# Tuning a minibinder against an EF-hand protein

The target was an EF-hand domain-containing protein.

Target sequence: MQDEAIKRAALIFRLFDANGNGVLDAEDFTLKADRVLGAAEGSRPEAREAFADSLRNWWEVLLKGLDENGDGVISPKEFEAFVLDPALFGRAADRFADALAALGDPDGDGLIERDRFLALMTGWGFEVPNIHSLFDAFGPDAADRITVTSWADGIRDYYTPGLAGIPGDHLVAIPA

Starting binder: SEEEKEEEKEEELASLLFRYSFLAFFLGFMIQEFREEGNPEQEERARRILSMVEEIYGRRMEEVRNAN

This is the structural model for those sequences.
Amino acid sequence: MQDEAIKRAALIFRLFDANGNGVLDAEDFTLKADRVLGAAEGSRPEAREAFADSLRNWWEVLLKGLDENGDGVISPKEFEAFVLDPALFGRAADRFADALAALGDPDGDGLIERDRFLALMTGWGFEVPNIHSLFDAFGPDAADRITVTSWADGIRDYYTPGLAGIPGDHLVAIPA
Amino acid sequence: SEEEKEEEKEEELASLLFRYSFLAFFLGFMIQEFREEGNPEQEERARRILSMVEEIYGRRMEEVRNAN
């Protein structure tokens, strides 16, 4: 159960070290974000706008947590408690998962083609064979498409420490 | 039991890493958005917040790792 979750967490750490220096820093996260945004240029304008709106919404949430009474006075301990709160993560991850998965839907019909899925997932730095295995695990239809809902659920499940045997475990598989 | 405590520690560390990486990834998007927008004041603010988040989570994960 936890072994798979630890592997998923370790993969995230490895991917966010984009410079390969063994340390997570702002530049690593910025490089990753740039790659994903570049892949999203092929997405529907409405989906890109919804994604940007979800980001701006969470920016405002963090700013309010940083300056809770709006007077420019920062309480470091209160901000620390705020960002460490698992409830903040849960709500953010849920809305982010929906917005991110929608980037893969070119027609707004709730279906995502394999090529679109690969473009976005490669931007995150995942191995291409593992991305194909993940897509297959979502059970594509006869037209080789998965649902936005399946992907969004998969994103939420990936970040759930107690889960194992989920589609996201294909991303951490050791290539044959 | 000792085995149950070690399992709970590992689960908490994984939870902390997931939450840290999500917040960091989100802040990376904000940094990039402000940069493209030509808003260097907000870009710098986002970078400072990311640095604070990194320090907070780094300290918390180390505390959990070292707990008995």
């Amino acid at each position: 159960m936890q072994d798979e979750a630890i592997k998923r967490a370790a993969l995230i750490f490895r991917l966010f070290d984009a410079n390969g220096n063994g340390v997570l820093d702002a530049e690593d996260f910025t490089l990753k974000a740039d790659r994903v945004l570049g892949a999203a240029e092929g997405s529907r304008p409405e989906a890109r706008e919804a994604f940007a709106d979800s980001l701006r919404n969470w920016w405002e949430v963090l700013l309010k947590g940083l300056d809770e009474n709006g007077d420019g006075v920062i309480s470091p301990k209160e901000f620390e408690a705020f960002v460490l709160d698992p409830a903040l993560f849960g709500r953010a991850a849920d809305r982010f998962a929906d917005a991110l998965a929608a980037l893969g839907d070119p027609d707004g019909d709730g279906l995502i083609e394999r090529d679109r899925f690969l473009a976005l997932m490669t931007g995150w730095g995942f191995e291409v064979p593992n991305i194909h295995s993940l897509f297959d695990a979502f059970g594509p239809d006869a037209a080789d498409r998965i649902t936005v809902t399946s992907w969004a659920d998969g994103i939420r499940d990936y970040y759930t420490p107690g889960l194992a045997g989920i589609p996201g475990d294909h991303l951490v598989a050791i290539p044959a | 039991s000792e085995e149950e405590k070690e399992e709970e520690k590992e689960e908490e560390l994984a939870s902390l890493l997931f939450r840290y990486s999500f917040l960091a990834f989100f802040l990376g998007f904000m940094i990039q958005e402000f940069r493209e927008e030509g808003n260097p004041e907000q870009e710098e603010r986002a970078r400072r917040i990311l640095s604070m988040v990194e320090e907070i989570y780094g300290r918390r994960m180390e505390e959990v790792r070292n707990a008995n």

Every structure and effect on binding described here came from a computer model's assessment of the interface, and none was measured.

## The binder's two helices

The first variant combined Phe18→Leu in helix 1 with Ala46→Pro in helix 2, and predicted affinity fell. Leu18 kept the target's Arg8, Ala9 and Tyr159 but traded Tyr158 for Pro161. Pro46 still met target Trp59, though proline may have strained the helix.

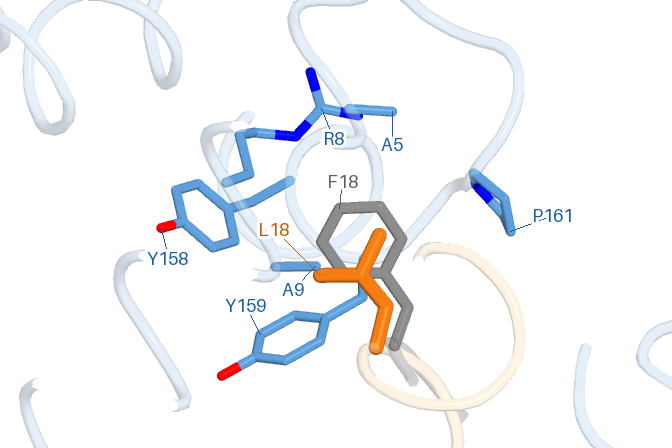
Phe18→Leu near target Arg8, Tyr158 and Tyr159, with the old side chain gray, the new one orange and target residues blue. In every panel, a dashed line is a polar contact in that particular model; a bond that most other predictions lack is treated as absent in the text.

Leu17→Phe, Tyr20→Phe and Ala24→Ile, all in helix 1, were strongly disfavored by the calculation. The original residues had covered target Ala9, Phe13, Leu24 and Phe29. Added bulk may have crowded this face, but the model could not place the binder reliably.

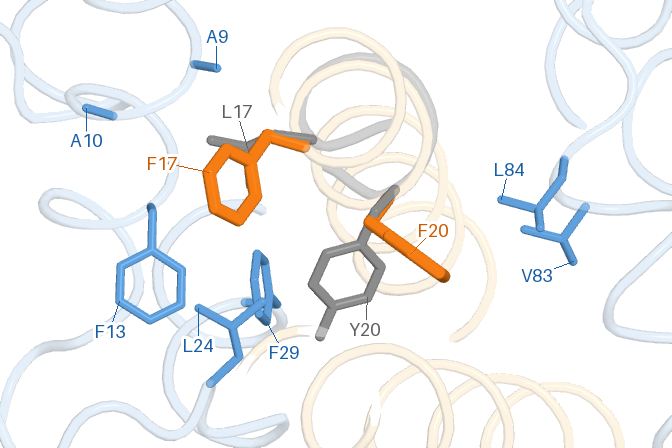
Leu17→Phe and Tyr20→Phe near target Ala9, Phe13, Leu24 and Phe29.

With Leu16→Asn and Phe34→Tyr in helix 1 and Ala46→Met in helix 2, predicted affinity fell steeply. Binder Phe34 and Ala46 had both rested against target Trp59, while binder Leu16 only grazed target Leu84. No dependable structure emerged to explain the loss.

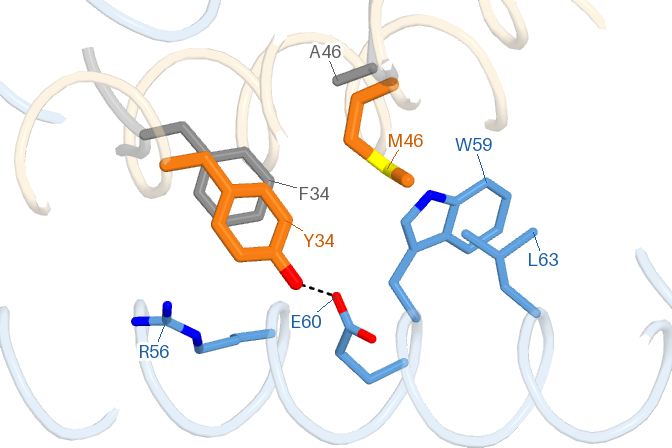
Phe34→Tyr and Ala46→Met near target Trp59 and Leu63.

Pairing Leu16→Trp with Phe34→Tyr also sent predicted affinity far down. The binder's placement was again uncertain, so the loss could not be assigned to either change.

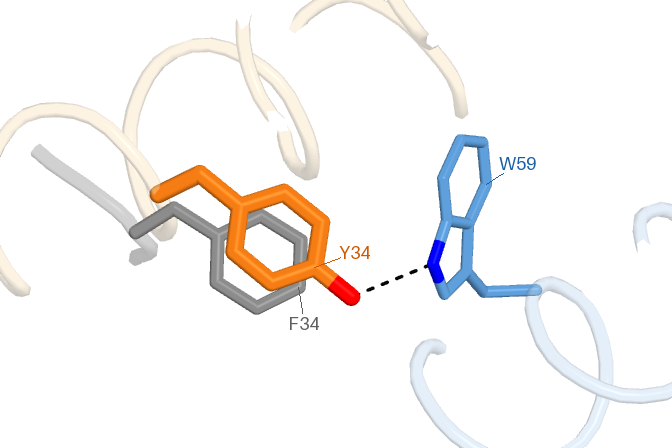
Phe34→Tyr beside target Trp59.

## The target's loop at residues 22–25 and its surroundings

Tyr20→Arg in helix 1, with Leu50→Phe and Met52→Arg in helix 2, was favored by the calculation. Position 20 exchanged target Leu24 and Phe29 for Phe13 and a hydrogen bond to the Gly22 backbone. Where Leu50 had reached only target Ala26, the broader Phe50 ring also covered Leu24, Asp25 and Phe29, a plausible source of the gain. Arg52 retained target Phe79. All three changes entered the working design.

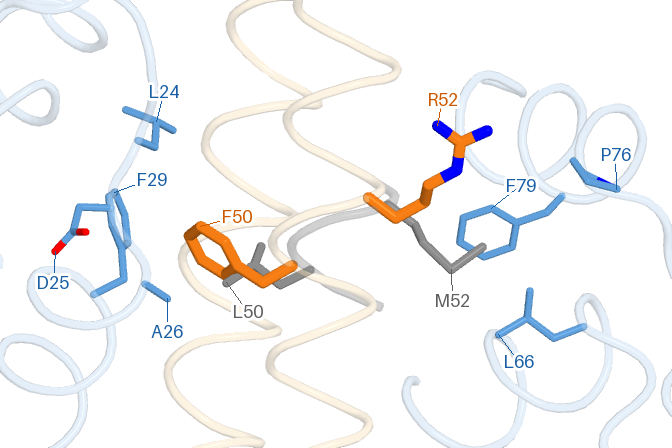
Leu50→Phe and Met52→Arg near target Leu24, Ala26, Phe29 and Phe79.

Arg35→Pro in helix 1, plus Gln42→Asn and Phe50→Tyr in helix 2, lowered predicted affinity sharply. Binder Arg35 and Gln42 had hardly engaged the target. Proline may have distorted the helix, or the new hydroxyl may have fitted poorly against the target loop, but the complex was too uncertain to tell.

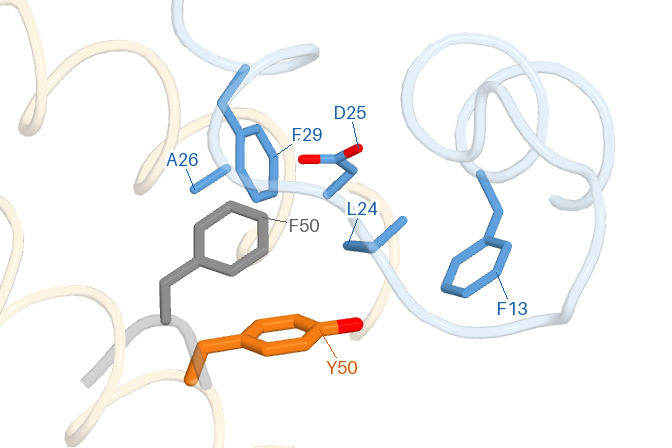
Phe50→Tyr near target Leu24, Asp25, Ala26 and Phe29.

Leu16→Tyr, with Arg47→His and Glu54→Pro in helix 2, was heavily disfavored. Binder Arg47 had formed a salt bridge with target Glu27, and binder Glu54 a hydrogen bond to the target's Leu24 backbone. The replacements probably could not supply either, although no trustworthy placement was found.

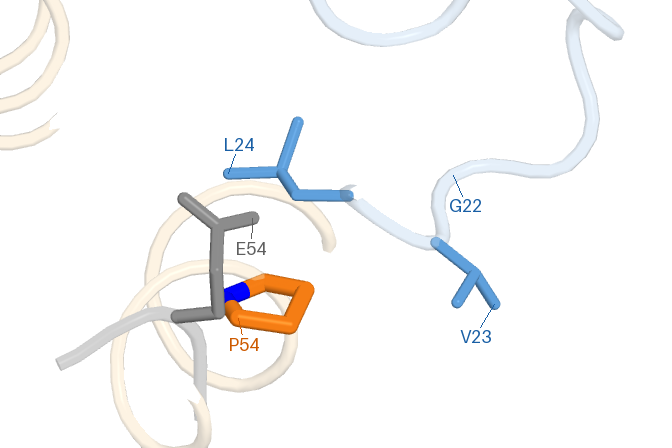
Glu54→Pro beside target Gly22, Val23 and Leu24.

After Ala24→Asn and Glu54→Trp, predicted affinity fell. Asn24 kept target Phe29 but lost Leu24. Trp54 touched both but made no backbone hydrogen bond, and binder Arg20 lost its bond to target Gly22. The larger ring apparently did not compensate for these polar links.

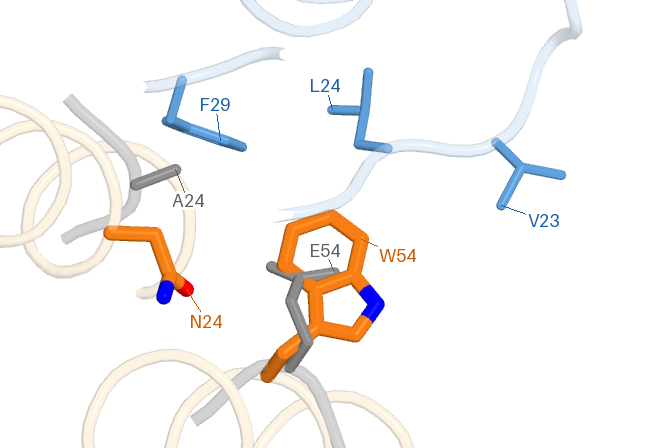
Glu54→Trp and Ala24→Asn near target Val23, Leu24 and Phe29.

## The target's first helix and the patch at Val83

Glu10→Thr in helix 1 and Tyr57→Trp in helix 2 were disfavored by the calculation. Thr10 kept target Ile6 while removing a negative charge near Asp3. Trp57 met target Phe79, giving up tyrosine's contact with Leu84 and hydrogen bond to the Val83 backbone, which seemed the likelier cost.

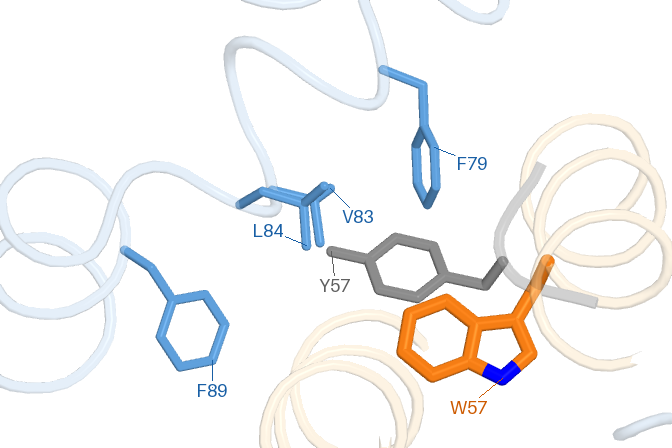
Tyr57→Trp near target Phe79, Val83 and Leu84.

Ser21→Leu and Phe25→Met, a turn apart in helix 1, raised predicted affinity. The small, polar serine had only skimmed target Ile12, Phe13, Phe16 and Leu24, whereas leucine nestled against them. Met25 kept target Phe29 and Trp124 but let go of Phe16 and Lys32. Leucine probably filled a hydrophobic hollow, perhaps with room made by the flexible methionine. Both changes joined the working design.

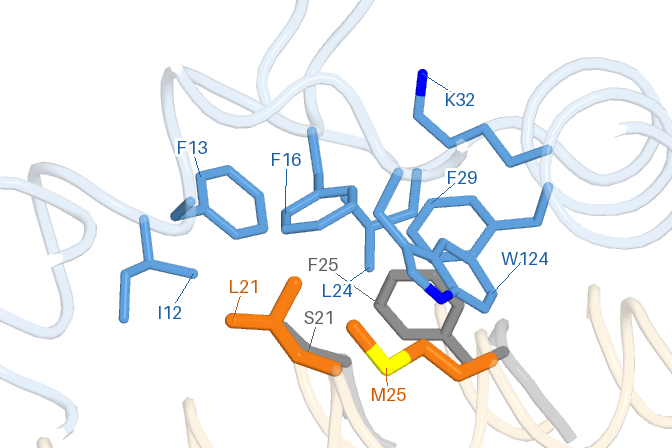
Ser21→Leu and Phe25→Met among target Ile12, Phe13, Phe16 and Trp124.

## The central hydrophobic surface and its rim

The combination of Phe18→Trp and Phe29→Arg in helix 1 with Phe50→Lys was strongly disfavored. Binder Phe29 had occupied a pocket including target Val36, Leu37, Phe51, Leu55 and Phe96. Arginine kept only Leu55 there, while forming a salt bridge with target Asp34. Lys50 scarcely reached the target loop, and Trp18 lost target Ala9. The lost hydrophobic contact likely outweighed the new charge pair.

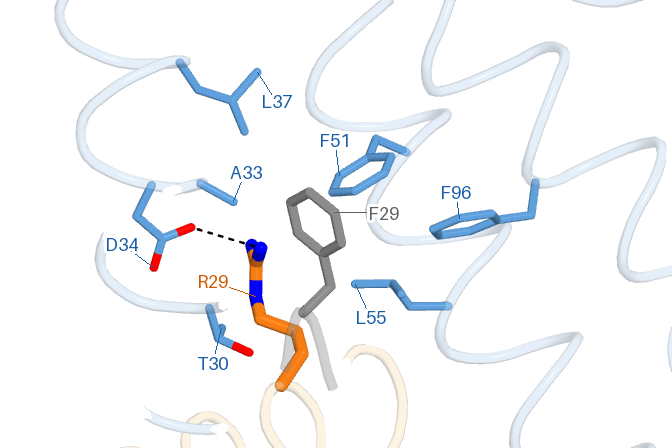
Phe29→Arg near target Asp34, Leu37, Phe51 and Leu55.

Gln32→Arg and Phe34→Tyr, late in helix 1, left predicted affinity about level and were not kept. Arg32 replaced a hydrogen bond to target Asp34 with a salt bridge, and Tyr34 added a hydrogen bond to target Trp59. Such bonds compete with water, which may have cancelled their benefit. Tyrosine's acceptance here also cast suspicion on the changes that had accompanied it earlier, including those at binder Leu16.

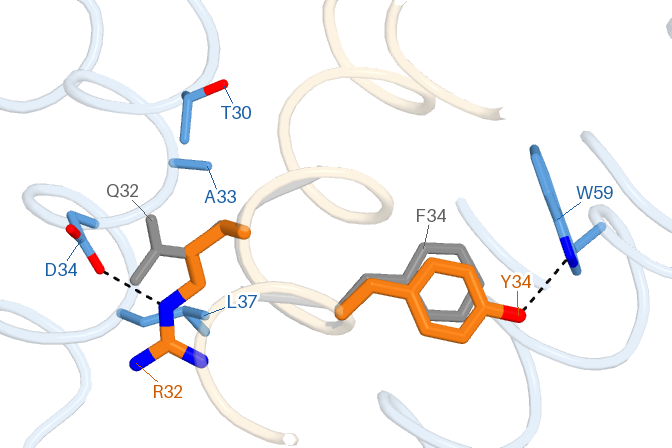
Gln32→Arg and Phe34→Tyr near target Asp34, Leu37 and Trp59.

Arg19→Asn, Arg20→Phe and Phe50→Leu brought a large fall in predicted affinity. Replacing the helix 1 arginines removed hydrogen bonds to the target backbone at Leu84 and Gly22, while Leu50 again reached only target Ala26. Any of these losses could have contributed.

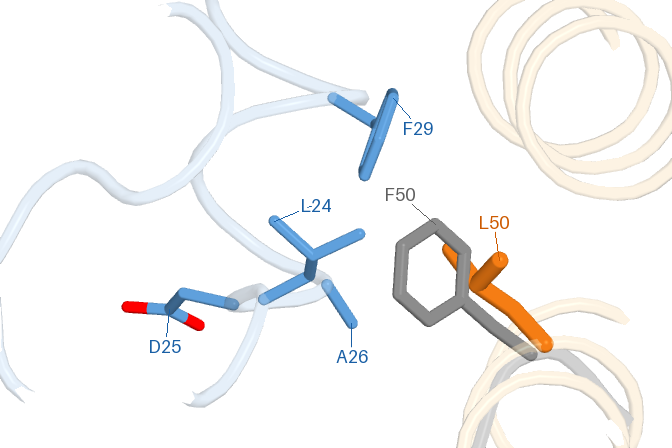
Phe50→Leu near target Leu24, Asp25, Ala26 and Phe29.

A variant carrying Phe29→Leu, Ile31→Ser and Glu54→Met was disfavored. In helix 1, the smaller Leu29 stayed in the pocket but missed target Val36, and Ser31 gained a hydrogen bond to target Thr30. Binder positions 54 and 20 both lost their bonds to the target loop's backbone, possibly the greater cost.

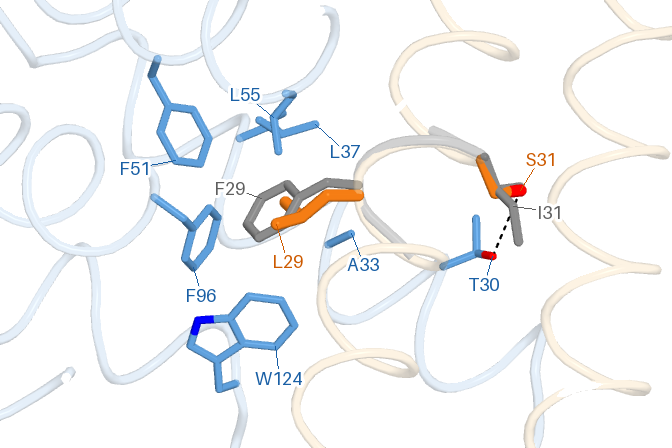
Phe29→Leu and Ile31→Ser near target Thr30, Leu37 and Phe51.

With Gly28→Glu in helix 1 and Arg52→Glu in helix 2, predicted affinity dropped steeply. Glycine had made little contact, whereas Glu28 pressed against target Phe29, Thr30 and Ala33 and hydrogen-bonded to Thr30. Glu52 largely withdrew from target Phe79. Squeezing a charge between helices may have cost more than the added contacts returned.

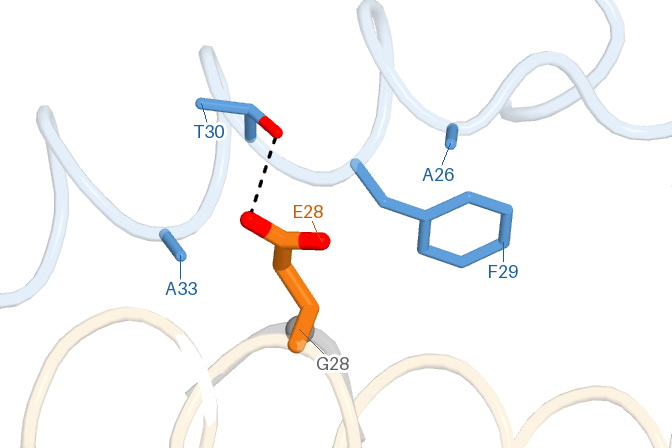
Gly28→Glu beside target Phe29, Thr30 and Ala33.

Arg20→Tyr with Met25→Arg was strongly disfavored by the calculation. Tyr20 lost target Phe13 and the bond to Gly22. Arg25 hydrogen-bonded to target Tyr159 but lay among Phe16, Phe96 and Trp124, where burying a charge was probably expensive. Binder Leu21 also lost target Phe16.

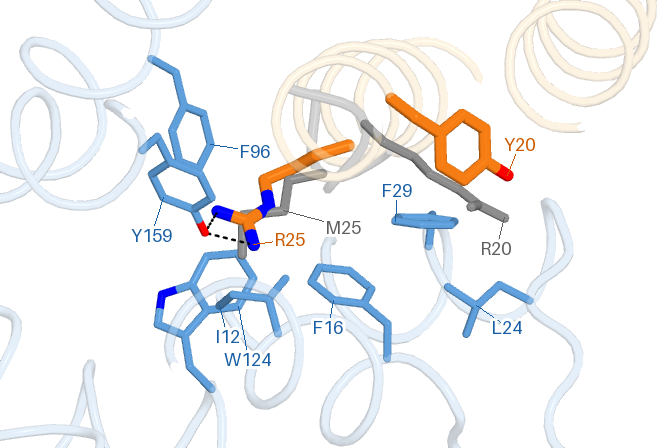
Met25→Arg and Arg20→Tyr near target Phe16, Leu24, Trp124 and Tyr159.

Glu10→Ser in helix 1 and Val53→Arg in helix 2 made little difference to predicted affinity, and the working design stayed as it was. Ser10 still met target Ile6, while Arg53 only brushed target Val83, where valine had rested. Neither original side chain appeared essential.

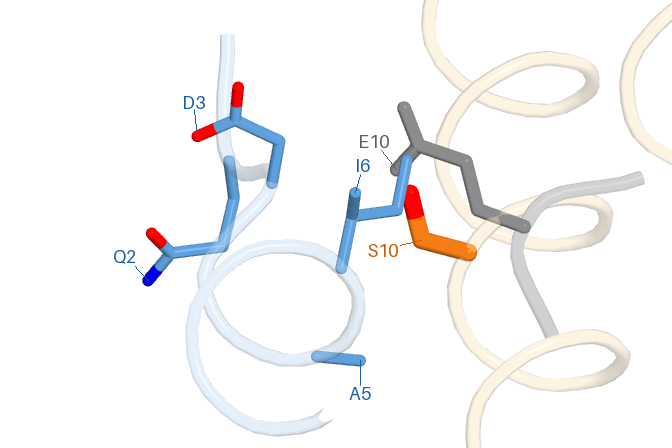
Glu10→Ser near target Asp3 and Ile6.

Phe26→Pro and Phe29→Tyr, both in helix 1, lowered predicted affinity. Pro26 kept target Trp58 and gained Phe96 but lost Leu55 and Trp59, while Tyr29 lost target Phe96. A proline in mid-helix and a hydroxyl in an oily pocket were both plausible causes.

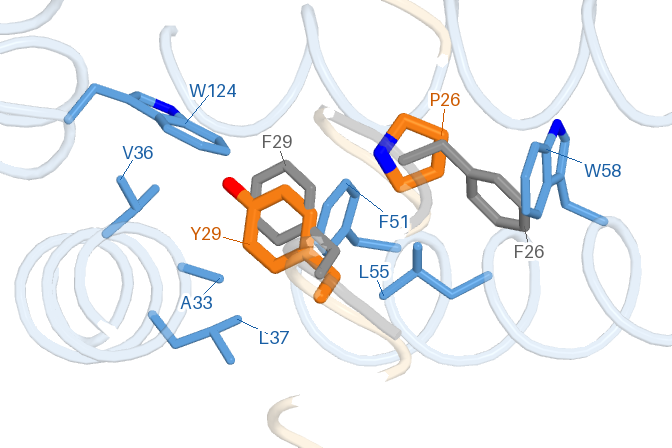
Phe29→Tyr and Phe26→Pro near target Phe51, Leu55 and Trp58.

## The whole interface

The best design carried Tyr20→Arg, Ser21→Leu, Phe25→Met, Leu50→Phe and Met52→Arg, and its predicted affinity was far above that of the starting binder.

Final binder: SEEEKEEEKEEELASLLFRRLFLAMFLGFMIQEFREEGNPEQEERARRIFSRVEEIYGRRMEEVRNAN

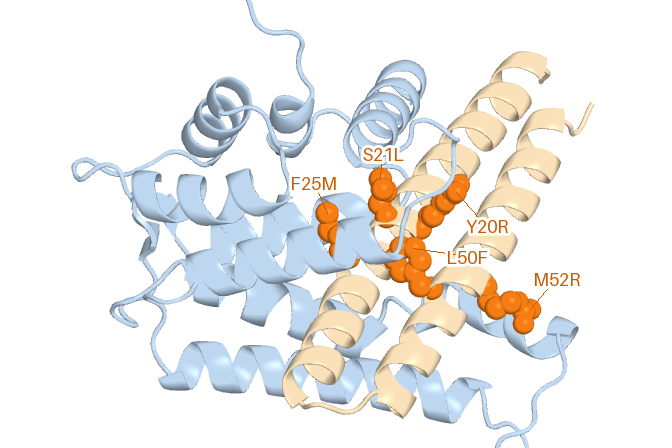
The final complex, with the target pale blue, the binder pale orange and side chains that differ from the start as orange spheres.

Because changes always came in groups, the preferences at single positions remain inferences. The predictions favored a hydrophobic face on binder helix 1: Leu21 against target Ile12, Phe13 and Phe16, Met25 beside target Trp124, Phe26 against target Trp58 and Trp59, and Phe29 in the pocket around target Phe51. On helix 2, they favored a phenylalanine at position 50, spread over the target loop.

Around that core, they favored side chains able to hydrogen-bond to the target's backbone: binder Arg19, Arg20, Glu54 and Tyr57, reaching target Leu84, Gly22, Leu24 and Val83 respectively. Binder positions 10 and 53 appeared more tolerant, and extra polar bonds from positions 32 and 34 brought no predicted gain.

The calculations argued against charges at binder positions 25, 28, 29 and 50, prolines within the helices and, for reasons the contacts did not reveal, replacing Leu16. Overall, they favored filling the target's hydrophobic hollows with nonpolar side chains while keeping the surrounding backbone hydrogen bonds intact.